Editing a nanobody against a Patescibacteria polymerase beta domain protein

The surface covered by this nanobody, on the polymerase beta domain protein region protein from the Patescibacteria group, is built from helices, strands and their connecting loops. It has a hydrophobic patch rich in aromatic side chains, bordered by aspartates and glutamates. All structures and binding effects described here were computed, not measured in a laboratory.

Target sequence: MTKSDSLIKSLVAKITDYKPEKVIVFGSLVKGTWSKDSDIDLAIIKKTNQPFYRRAADVRKMLRSRIPLDVFVFTPKEYEEAKKTNELVAEIDRTGRIVYGSAS

Starting nanobody: QVQLQESGGGLVQAGGSLRLSCAASGSVSRILSTGWYRQAPGKQRELVAVIAFSQTNYADSVKGRFTISRDNAKNTVYLQMDSLRPEDTAVYYCNALDGSGRREEYWGQGTQVTVSS

A model of the two together, with the target as the first chain:
Amino acid sequence: MTKSDSLIKSLVAKITDYKPEKVIVFGSLVKGTWSKDSDIDLAIIKKTNQPFYRRAADVRKMLRSRIPLDVFVFTPKEYEEAKKTNELVAEIDRTGRIVYGSAS
Amino acid sequence: QVQLQESGGGLVQAGGSLRLSCAASGSVSRILSTGWYRQAPGKQRELVAVIAFSQTNYADSVKGRFTISRDNAKNTVYLQMDSLRPEDTAVYYCNALDGSGRREEYWGQGTQVTVSS
């Protein structure tokens, strides 16, 4: 088990209380270029009525990670729309690693 | 990177209307949300409206009077401001959230809105 895999498992264990539908790791961790100076990039799929711009702060508070987190939280509807229209979300969907929840 | 250019500010009588525009250029395909903030003299900058995906959110003070919308073909977000009040007088700033690698926020230069009684 790599250091990055242990880190991902720790984050997933903490995030279960948030009750997401799916958690996707992307960016440098998936590409194998992650270093201790890198952020951890998370895309989280969560049914919520909370406005988009407020969601990431709640997740960062819950995880209390020492390593900086770059967190994006989408509803299922938002994610399905955005993967068709937004270049970043399309990349996340194509190359990201599902670490929690069902694969599609 | 992303550049934002606001336009449409000006002087208007109370009860009047203005439409602000925020034109985005550069790496616009990764913008996740766009919004409007305002800052009156001596006050903190406050959220006015935000659009992300197909969803909009408004400050309570502007609900029912202001409408945010997006024209994807022009990479432009609009703030339609109706029933303007002197309390709406402020510099209005466009803001965009870009998800490239890190959460990056980009800001326009601001456009003055002045509502006379």
């Amino acid at each position: 088990m790599t250091k990055s895999d242990s880190l991902i498992k720790s984050l997933v264990a903490k995030i279960t209380d948030y009750k997401p539908e799916k958690v996707i790791v992307f960016g440098s961790l998936v590409k194998g270029t992650w270093s201790k100076d890198s952020d951890i990039d998370l895309a989280i799929i969560k049914k919520t009525n909370q406005p988009f711009y407020r969601r990431a702060a709640d997740v960062r508070k819950m995880l209390r990670s020492r390593i900086p987190l770059d967190v994006f939280v989408f509803t299922p509807k938002e994610y399905e729309e955005a993967k068709k229209t937004n270049e970043l979300v399309a990349e996340i969907d194509r190359t990201g690693r599902i670490v929690y929840g069902s694969a599609s | 990177q992303v550049q934002l250019q606001e336009s449409g500010g000006g002087l208007v009588q109370a009860g009047g209307s203005l439409r602000l525009s925020c034109a985005a250029s550069g790496s616009v395909s990764r913008i996740l949300s766009t919004g409007w903030y305002r800052q009156a003299p001596g006050k903190q900058r406050e959220l006015v409206a935000v659009i992300a995906f197909s969803q909009t959110n408004y400050a309570d003070s502007v609900k029912g009077r202001f409408t945010i919308s997006r024209d994807n073909a022009k990479n432009t977000v609009y703030l339609q401001m109706d029933s303007l009040r002197p309390e709406d007088t402020a510099v209005y700033y466009c803001n965009a959230l870009d998800g490239s690698g890190r959460r990056e926020e980009y800001w326009g230069q601001g456009t003055q809105v002045t509502v006379s009684s």

Numbering is sequential along each chain and follows no antibody scheme. In the starting model, binder Leu32 and Ser33 of CDR1 and Ala52 and Phe53 of CDR2 gathered around target Phe52, while binder Leu47, Val50 and Asn57 lay against target Tyr53. The CDR1 backbone hydrogen-bonded to target Asn86 and Glu87, and CDR3 reached target Asp39, Asp70 and Phe72. Every edit below is to the nanobody, and each design was made from and compared with the best so far, the incumbent.

1. Ala52→Arg, Phe53→Met and Ser54→Tyr, all in CDR2, were predicted to impair binding severely. Binder Ala52 had rested against target Phe52, and binder Phe53 against target Phe52, Phe74, Glu78 and Ala82; Ser54 had no lasting contact. The design could not be placed reliably, so its new contacts are unknown. A long, charged arginine beside a hydrophobic ring and the loss of an aromatic side chain are both plausible causes.

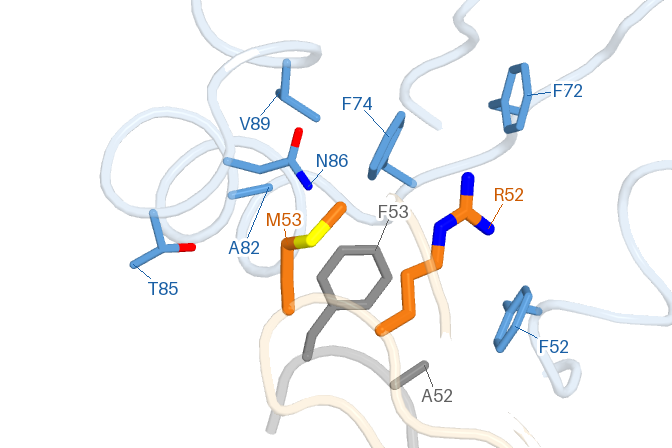
Phe53→Met and Ala52→Arg near target Phe52, Phe72 and Phe74, with old side chains in gray, new ones in orange and target residues in blue. Dashes in these pictures mark polar contacts in a single prediction; the description keeps to bonds found in a majority of the models.

2. With Phe53→Asp and Ser54→Tyr in CDR2 and Arg102→Tyr in CDR3, predicted affinity decreased sharply. No trustworthy binding mode emerged. Aspartate would bring a negative charge among the target's phenylalanines and close to its Glu78, while tyrosine could not keep the salt bridge from binder Arg102 to target Asp39.

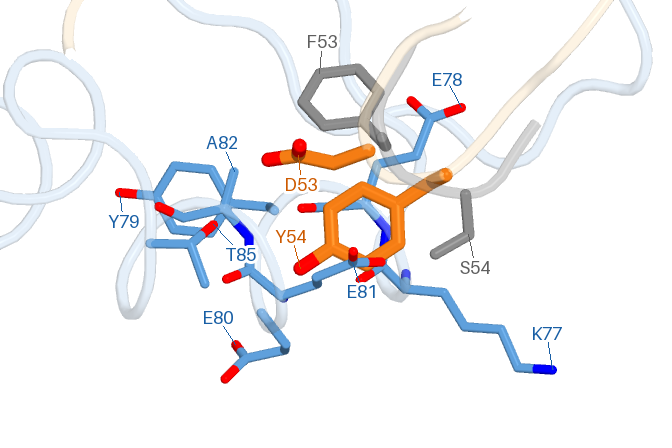
Ser54→Tyr and Phe53→Asp laid onto the earlier design's pose, beside target Glu78, Glu81 and Ala82.

3. Arg30→Phe and Ser33→Asn in CDR1, with Gly101→Asn in CDR3, were computed to be highly unfavorable. Binder Arg30 had lain along target Glu87 and Leu88, Ser33 had touched target Phe52, and Gly101 had grazed target Asp39, Asp41 and Asp70. The new complex was too uncertain to read. Phenylalanine may suit the acidic border less than arginine, or there may have been little room for a side chain at 101.

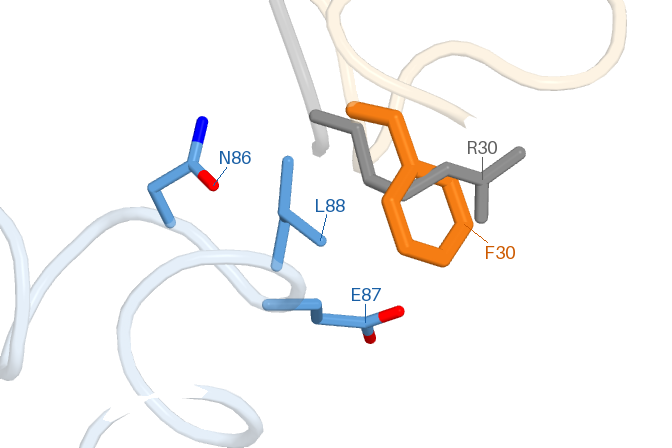
Arg30→Phe beside target Asn86, Glu87 and Leu88.

4. After Ser29→Gly and Arg30→Ser in CDR1 and Gly99→Tyr in CDR3, the modelled interface deteriorated. Where glycine had hardly reached the target, Tyr99 met target Phe26, Phe72 and Leu88 and hydrogen-bonded to Asp41. But Gly29 kept only the main-chain hydrogen bond with target Glu87, losing serine's other contacts there and the bond to Asn86. Ser30 merely brushed the surface, and binder Arg102 no longer lay against target Asp39. These losses may have outweighed whatever the tyrosine added.

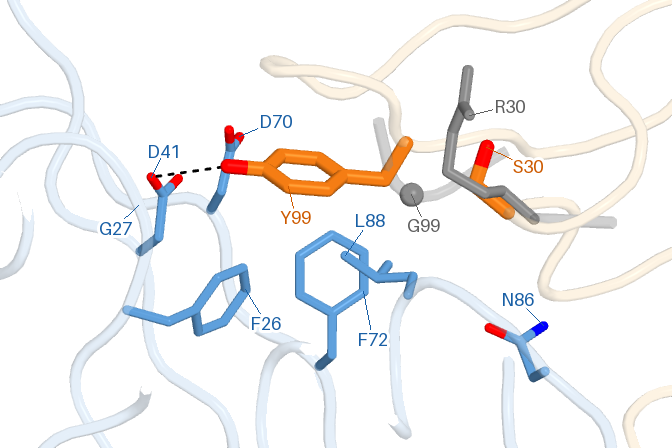
Gly99→Tyr and Arg30→Ser with target Phe26, Asp41, Phe72, Asn86 and Leu88.

5. The CDR1 pair Ser29→Ile and Ser33→Arg was predicted to be very damaging. The nanobody's position became uncertain, leaving only the old contacts to reason from. Isoleucine lacks the hydroxyl with which Ser29 had bonded to target Glu87, and arginine would put bulk and charge where Ser33 had adjoined target Phe52.

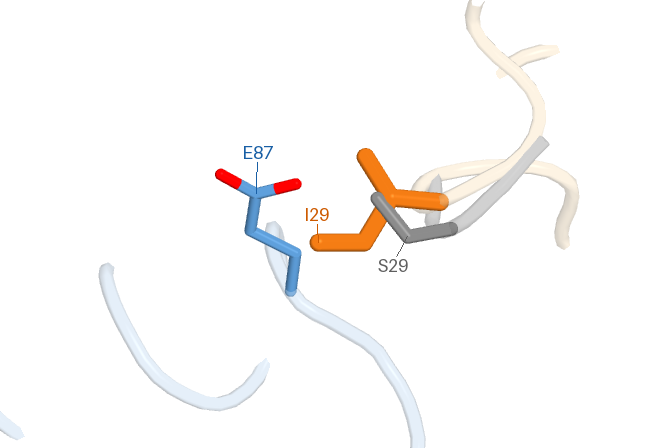
Ser29→Ile superimposed on the earlier design's pose, next to target Glu87.

6. Phe53→Gln in CDR2 and Arg102→Asn in CDR3 were predicted to impair binding greatly. No dependable complex was found. Glutamine is a polar substitute for a ring that had nestled against target Phe52 and Phe74, and asparagine has no charge to pair with target Asp39. As in design 2, both positions changed together, so their costs cannot be separated.

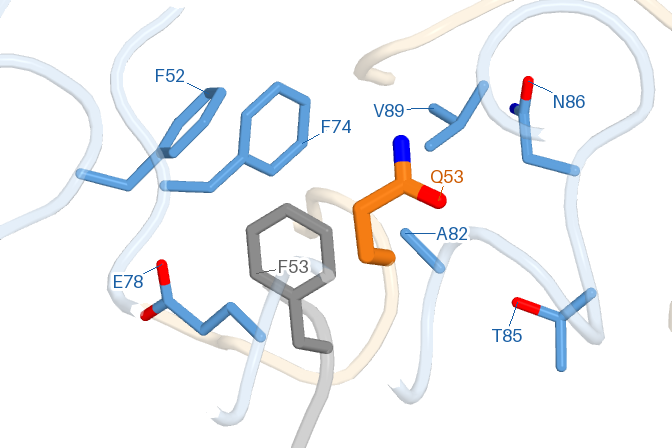
Phe53→Gln among target Phe52, Phe74, Glu78 and Ala82.

7. Ala52→Leu and Asn57→Met, both in CDR2, were computed to be strongly unfavorable. Binder Ala52 had touched target Phe52, and Asn57 had covered target Pro51 and Tyr53; the replacements could not be located with confidence. Greater hydrophobicity was evidently not enough, even facing aromatic residues. Together with design 1, this suggests limited room at binder position 52, though neither design changed it alone.

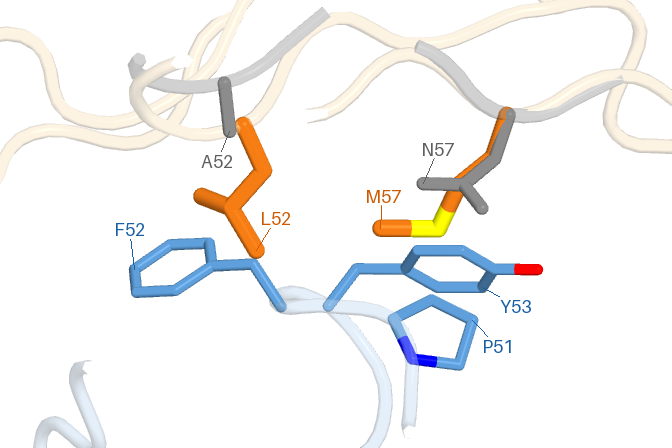
Asn57→Met and Ala52→Leu overlaid on the earlier design's pose, with target Pro51, Phe52 and Tyr53.

8. On combining Arg30→Lys in CDR1 with Ser100→Pro and Gly101→Ser in CDR3, predicted affinity decreased steeply. The design had no well-defined placement. Lysine preserved the charge that had lain beside target Glu87, and the other positions had made only glancing contacts, Ser100 with target Leu88 and Gly101 with the target's aspartates. Lost contacts therefore explain little. Adding proline while removing the adjacent glycine may have restricted the shapes CDR3 could adopt.

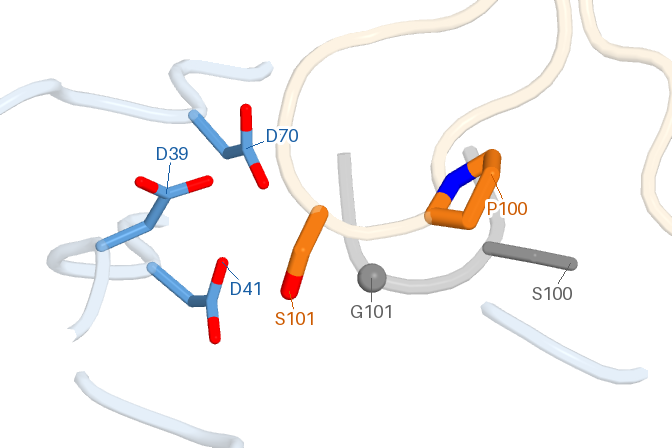
Gly101→Ser and Ser100→Pro near target Asp39, Asp41 and Asp70.

9. Phe53→Leu in CDR2, with Arg102→Met and Arg103→Tyr in CDR3, was predicted to impair binding. Binder Leu53 still met target Phe52, Phe74 and Glu78, but not Ala82. Met102 gave up the salt bridge to target Asp39 and made a backbone hydrogen bond to Asp70. Binder Arg103 had sat near the like charge of target Arg60; Tyr103 instead touched and hydrogen-bonded to that arginine, but lost target Asp70, Val71 and Phe72. CDR1 also shed contacts with target Asn86 and Phe52, so the cost may have been spread across the interface.

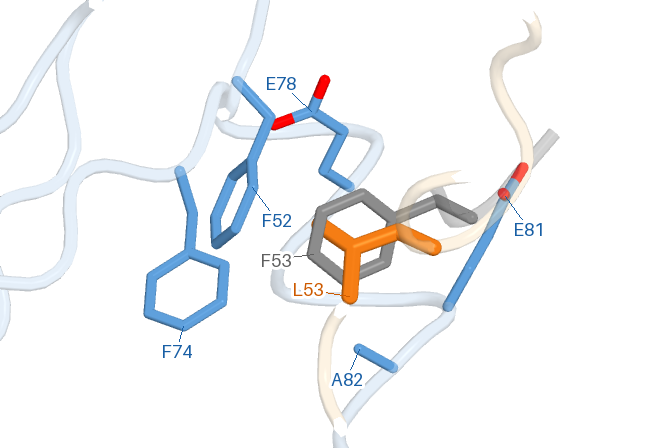
Phe53→Leu with target Phe52, Phe74, Glu78, Glu81 and Ala82.

10. Ile31→Leu and Leu32→Val in CDR1, together with Phe53→Leu in CDR2, were predicted to be severely damaging. Binder Ile31 had bonded through its backbone to target Asn86, and Leu32 had spanned target Phe52 and Phe72. No credible arrangement replaced these contacts. Because Leu53 had allowed a defined complex in design 9, the CDR1 edits probably contributed, perhaps because valine is too short to reach the same rings.

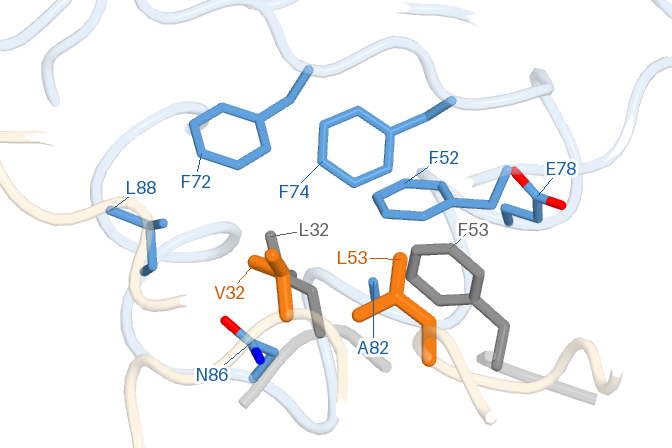
Phe53→Leu and Leu32→Val facing target Phe52, Phe72 and Phe74.

11. With Leu32→Ser in CDR1 and Gly101→His in CDR3, the modelled interface deteriorated drastically. The binding geometry was left unresolved. A small polar serine would withdraw the hydrophobic cover from target Phe52 and Phe72, and histidine might crowd the target aspartates that glycine had skimmed.

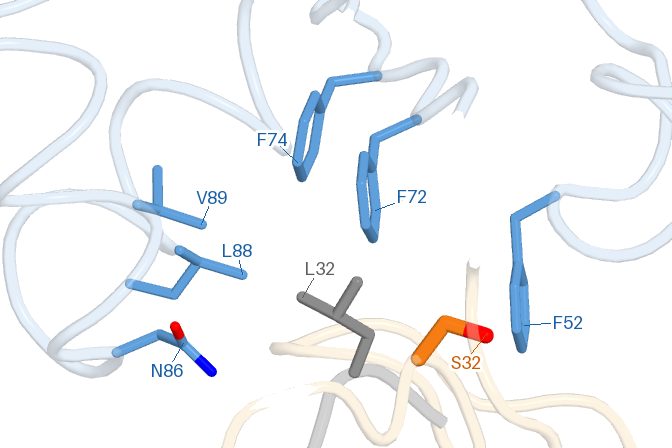
Leu32→Ser amid target Phe52, Phe72, Phe74 and Leu88.

12. Ser33→Gln in CDR1, Ser54→Glu in CDR2 and Arg103→Ser in CDR3 were predicted to improve binding, and this design became the incumbent. Gln33 kept the contact with target Phe52 and extended to target Tyr53. Ser103 lost arginine's contacts with target Val71 and Phe72, but retained the backbone hydrogen bond to Asp70 and added another from its hydroxyl. It also removed the positive charge beside target Arg60. Glu54, like the serine before it, had no consistent partner. Relief of repulsion and broader packing are reasonable explanations, although no edit was isolated.

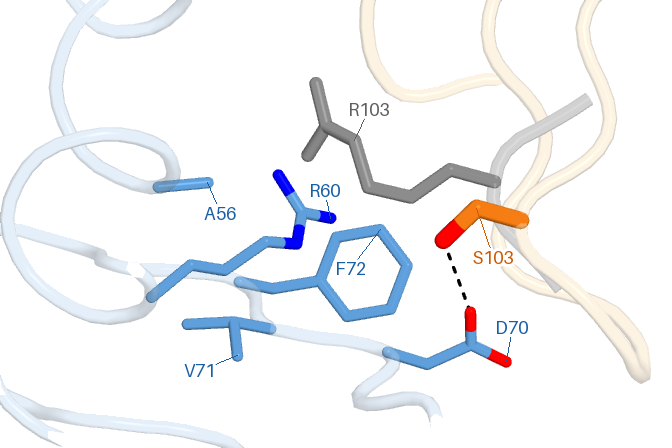
Arg103→Ser near target Arg60, Asp70, Val71 and Phe72.

13. Ile31→Asp and Leu32→Gly in CDR1, with Arg102→Pro in CDR3, were computed to be very unfavorable. In the new incumbent, binder Leu32 touched target Phe52, Phe72, Phe74 and Leu88, Ile31 bonded to target Asn86, and Arg102 engaged target Asp37 and Asp39. The edited nanobody could not be positioned reliably. Glycine would vacate a hydrophobic site, aspartate would add charge next to it, and proline would remove a salt bridge.

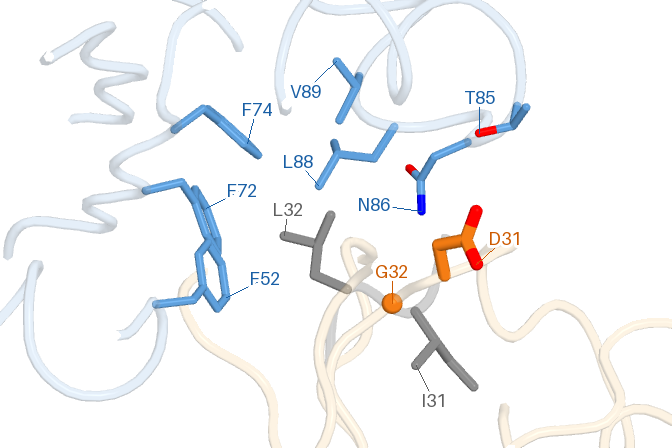
Leu32→Gly and Ile31→Asp laid onto the earlier design's pose, with target Phe52, Phe72, Phe74, Asn86 and Leu88.

14. After Gln33→Met in CDR1 and Asn57→Phe in CDR2, predicted affinity decreased. Met33 touched target Phe52 and Tyr53 just as glutamine had, while Phe57 kept target Tyr53 but lost Pro51. That loss may have mattered, though the contacts offer only a partial explanation. As in design 7, more hydrophobic side chains brought no net benefit along this stretch of the target.

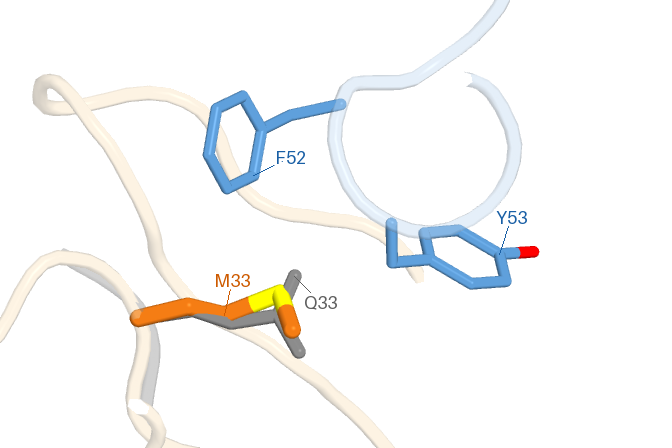
Gln33→Met beside target Phe52 and Tyr53.

15. Phe53→Asn and Asn57→Arg in CDR2, plus Gly101→Ser in CDR3, were predicted to impair binding severely. The model was too uncertain to assign new contacts. Asparagine probably could not replace the ring against target Phe52 and Phe74, in keeping with the other polar substitutions there. A long arginine by target Pro51 and Tyr53, or the loss of glycine near target Asp41 and Asp70, could also have contributed.

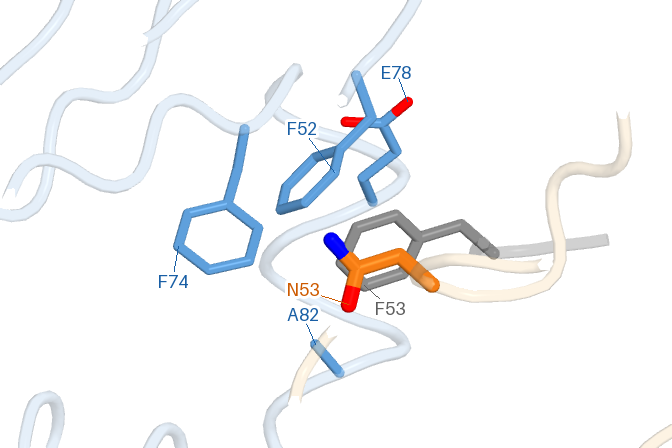
Phe53→Asn with target Phe52, Phe74, Glu78 and Ala82.

16. Val28→Thr in CDR1 and Asp98→Trp in CDR3 were predicted to be advantageous, and both were carried forward in a new incumbent. Neither position held a stable contact with the target before or after. Elsewhere, binder Arg30 gained a salt bridge to target Glu87, Ser103 came against target Phe72, and Arg102 shifted its packing from target Asp39 to Asp70. Binder Leu32 drew away from target Phe74 and Leu88. The effect was presumably indirect, through loop shape or the removal of a negative charge from a binder facing an acidic surface.

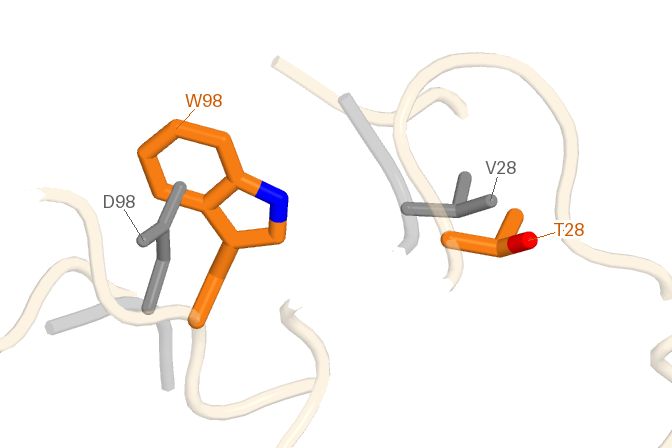
Asp98→Trp and Val28→Thr, with no target residue close enough to be drawn.

17. Val50→Met in CDR2 and Gly99→Ile in CDR3 were computed to be strongly unfavorable. Met50 lay against target Tyr53 as valine had, and Ile99 met target Phe72 and Leu88, where glycine had only grazed the latter. Binder Gln55 gained a contact with target Pro51, while Arg102 lost its packing with target Asp70. These changes do not account for so large a decline. As in design 4, filling out position 99 added contacts without improving the design, possibly at a cost in loop strain.

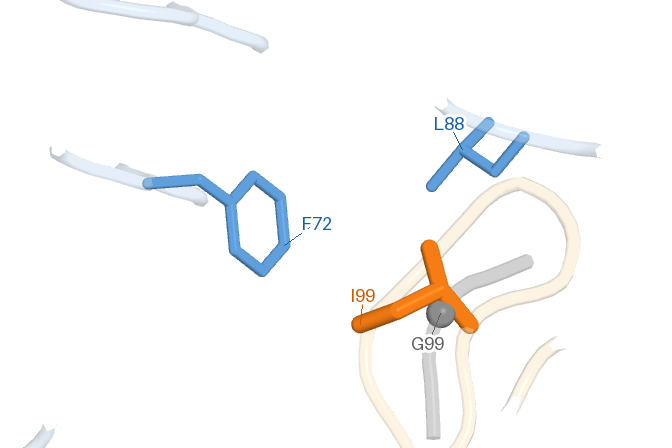
Gly99→Ile next to target Phe72 and Leu88.

The best design overall was design 16, which carried Val28→Thr, Ser33→Gln, Ser54→Glu, Asp98→Trp and Arg103→Ser. Together these edits were predicted to improve binding greatly over the starting nanobody, and the interface was modelled with confidence.

Final nanobody: QVQLQESGGGLVQAGGSLRLSCAASGSTSRILQTGWYRQAPGKQRELVAVIAFEQTNYADSVKGRFTISRDNAKNTVYLQMDSLRPEDTAVYYCNALWGSGRSEEYWGQGTQVTVSS

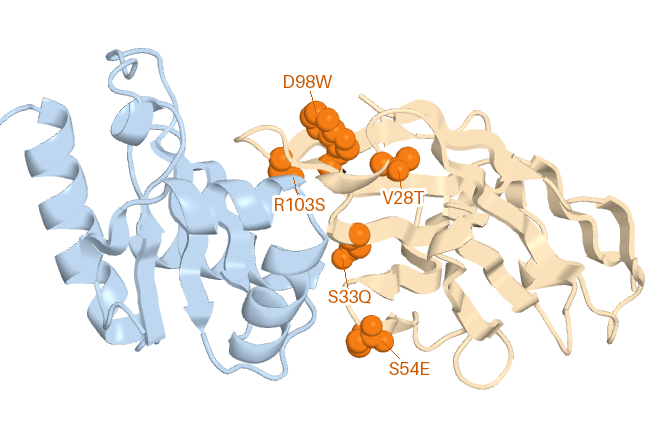
The whole final complex, with the target in pale blue, the binder in pale orange and the side chains that differ from the start as orange spheres.

The predictions favor a binder that covers the target's aromatic patch with well-fitted hydrophobic side chains: leucine at 32 against target Phe52 and Phe72, phenylalanine at 53 against target Phe52 and Phe74, and a small alanine at 52. Around target Tyr53 they favor a mixture, with binder Leu47 and Val50 accompanied by the amides of Gln33 and Asn57. Since edits always came in groups, these preferences for single positions remain inferences.

At the border, the predictions favor polar complementarity. In the final model, binder Ser29 and the backbone of Ile31 supplied hydrogen bonds to the target's Asn86 and Glu87 segment, Arg30 formed salt bridges with target Glu87 and Glu91, and Gln55 bonded to the backbone of target Phe52. In CDR3, Arg102 lay against target Asp70, and a small, neutral Ser103 touched target Phe72 without opposing the charge of target Arg60. Binder Glu54 ended up near the like charge of target Glu81, so it may simply have been a passenger.

The predictions argue against smaller or polar residues at binder positions 32 and 53, extra bulk at 52 and 57, loss of the CDR1 hydrogen bonds, and replacement of the glycines at 99 and 101. They favor keeping the hydrophobic center intact while adjusting the residues around it, including some that never settle against the target.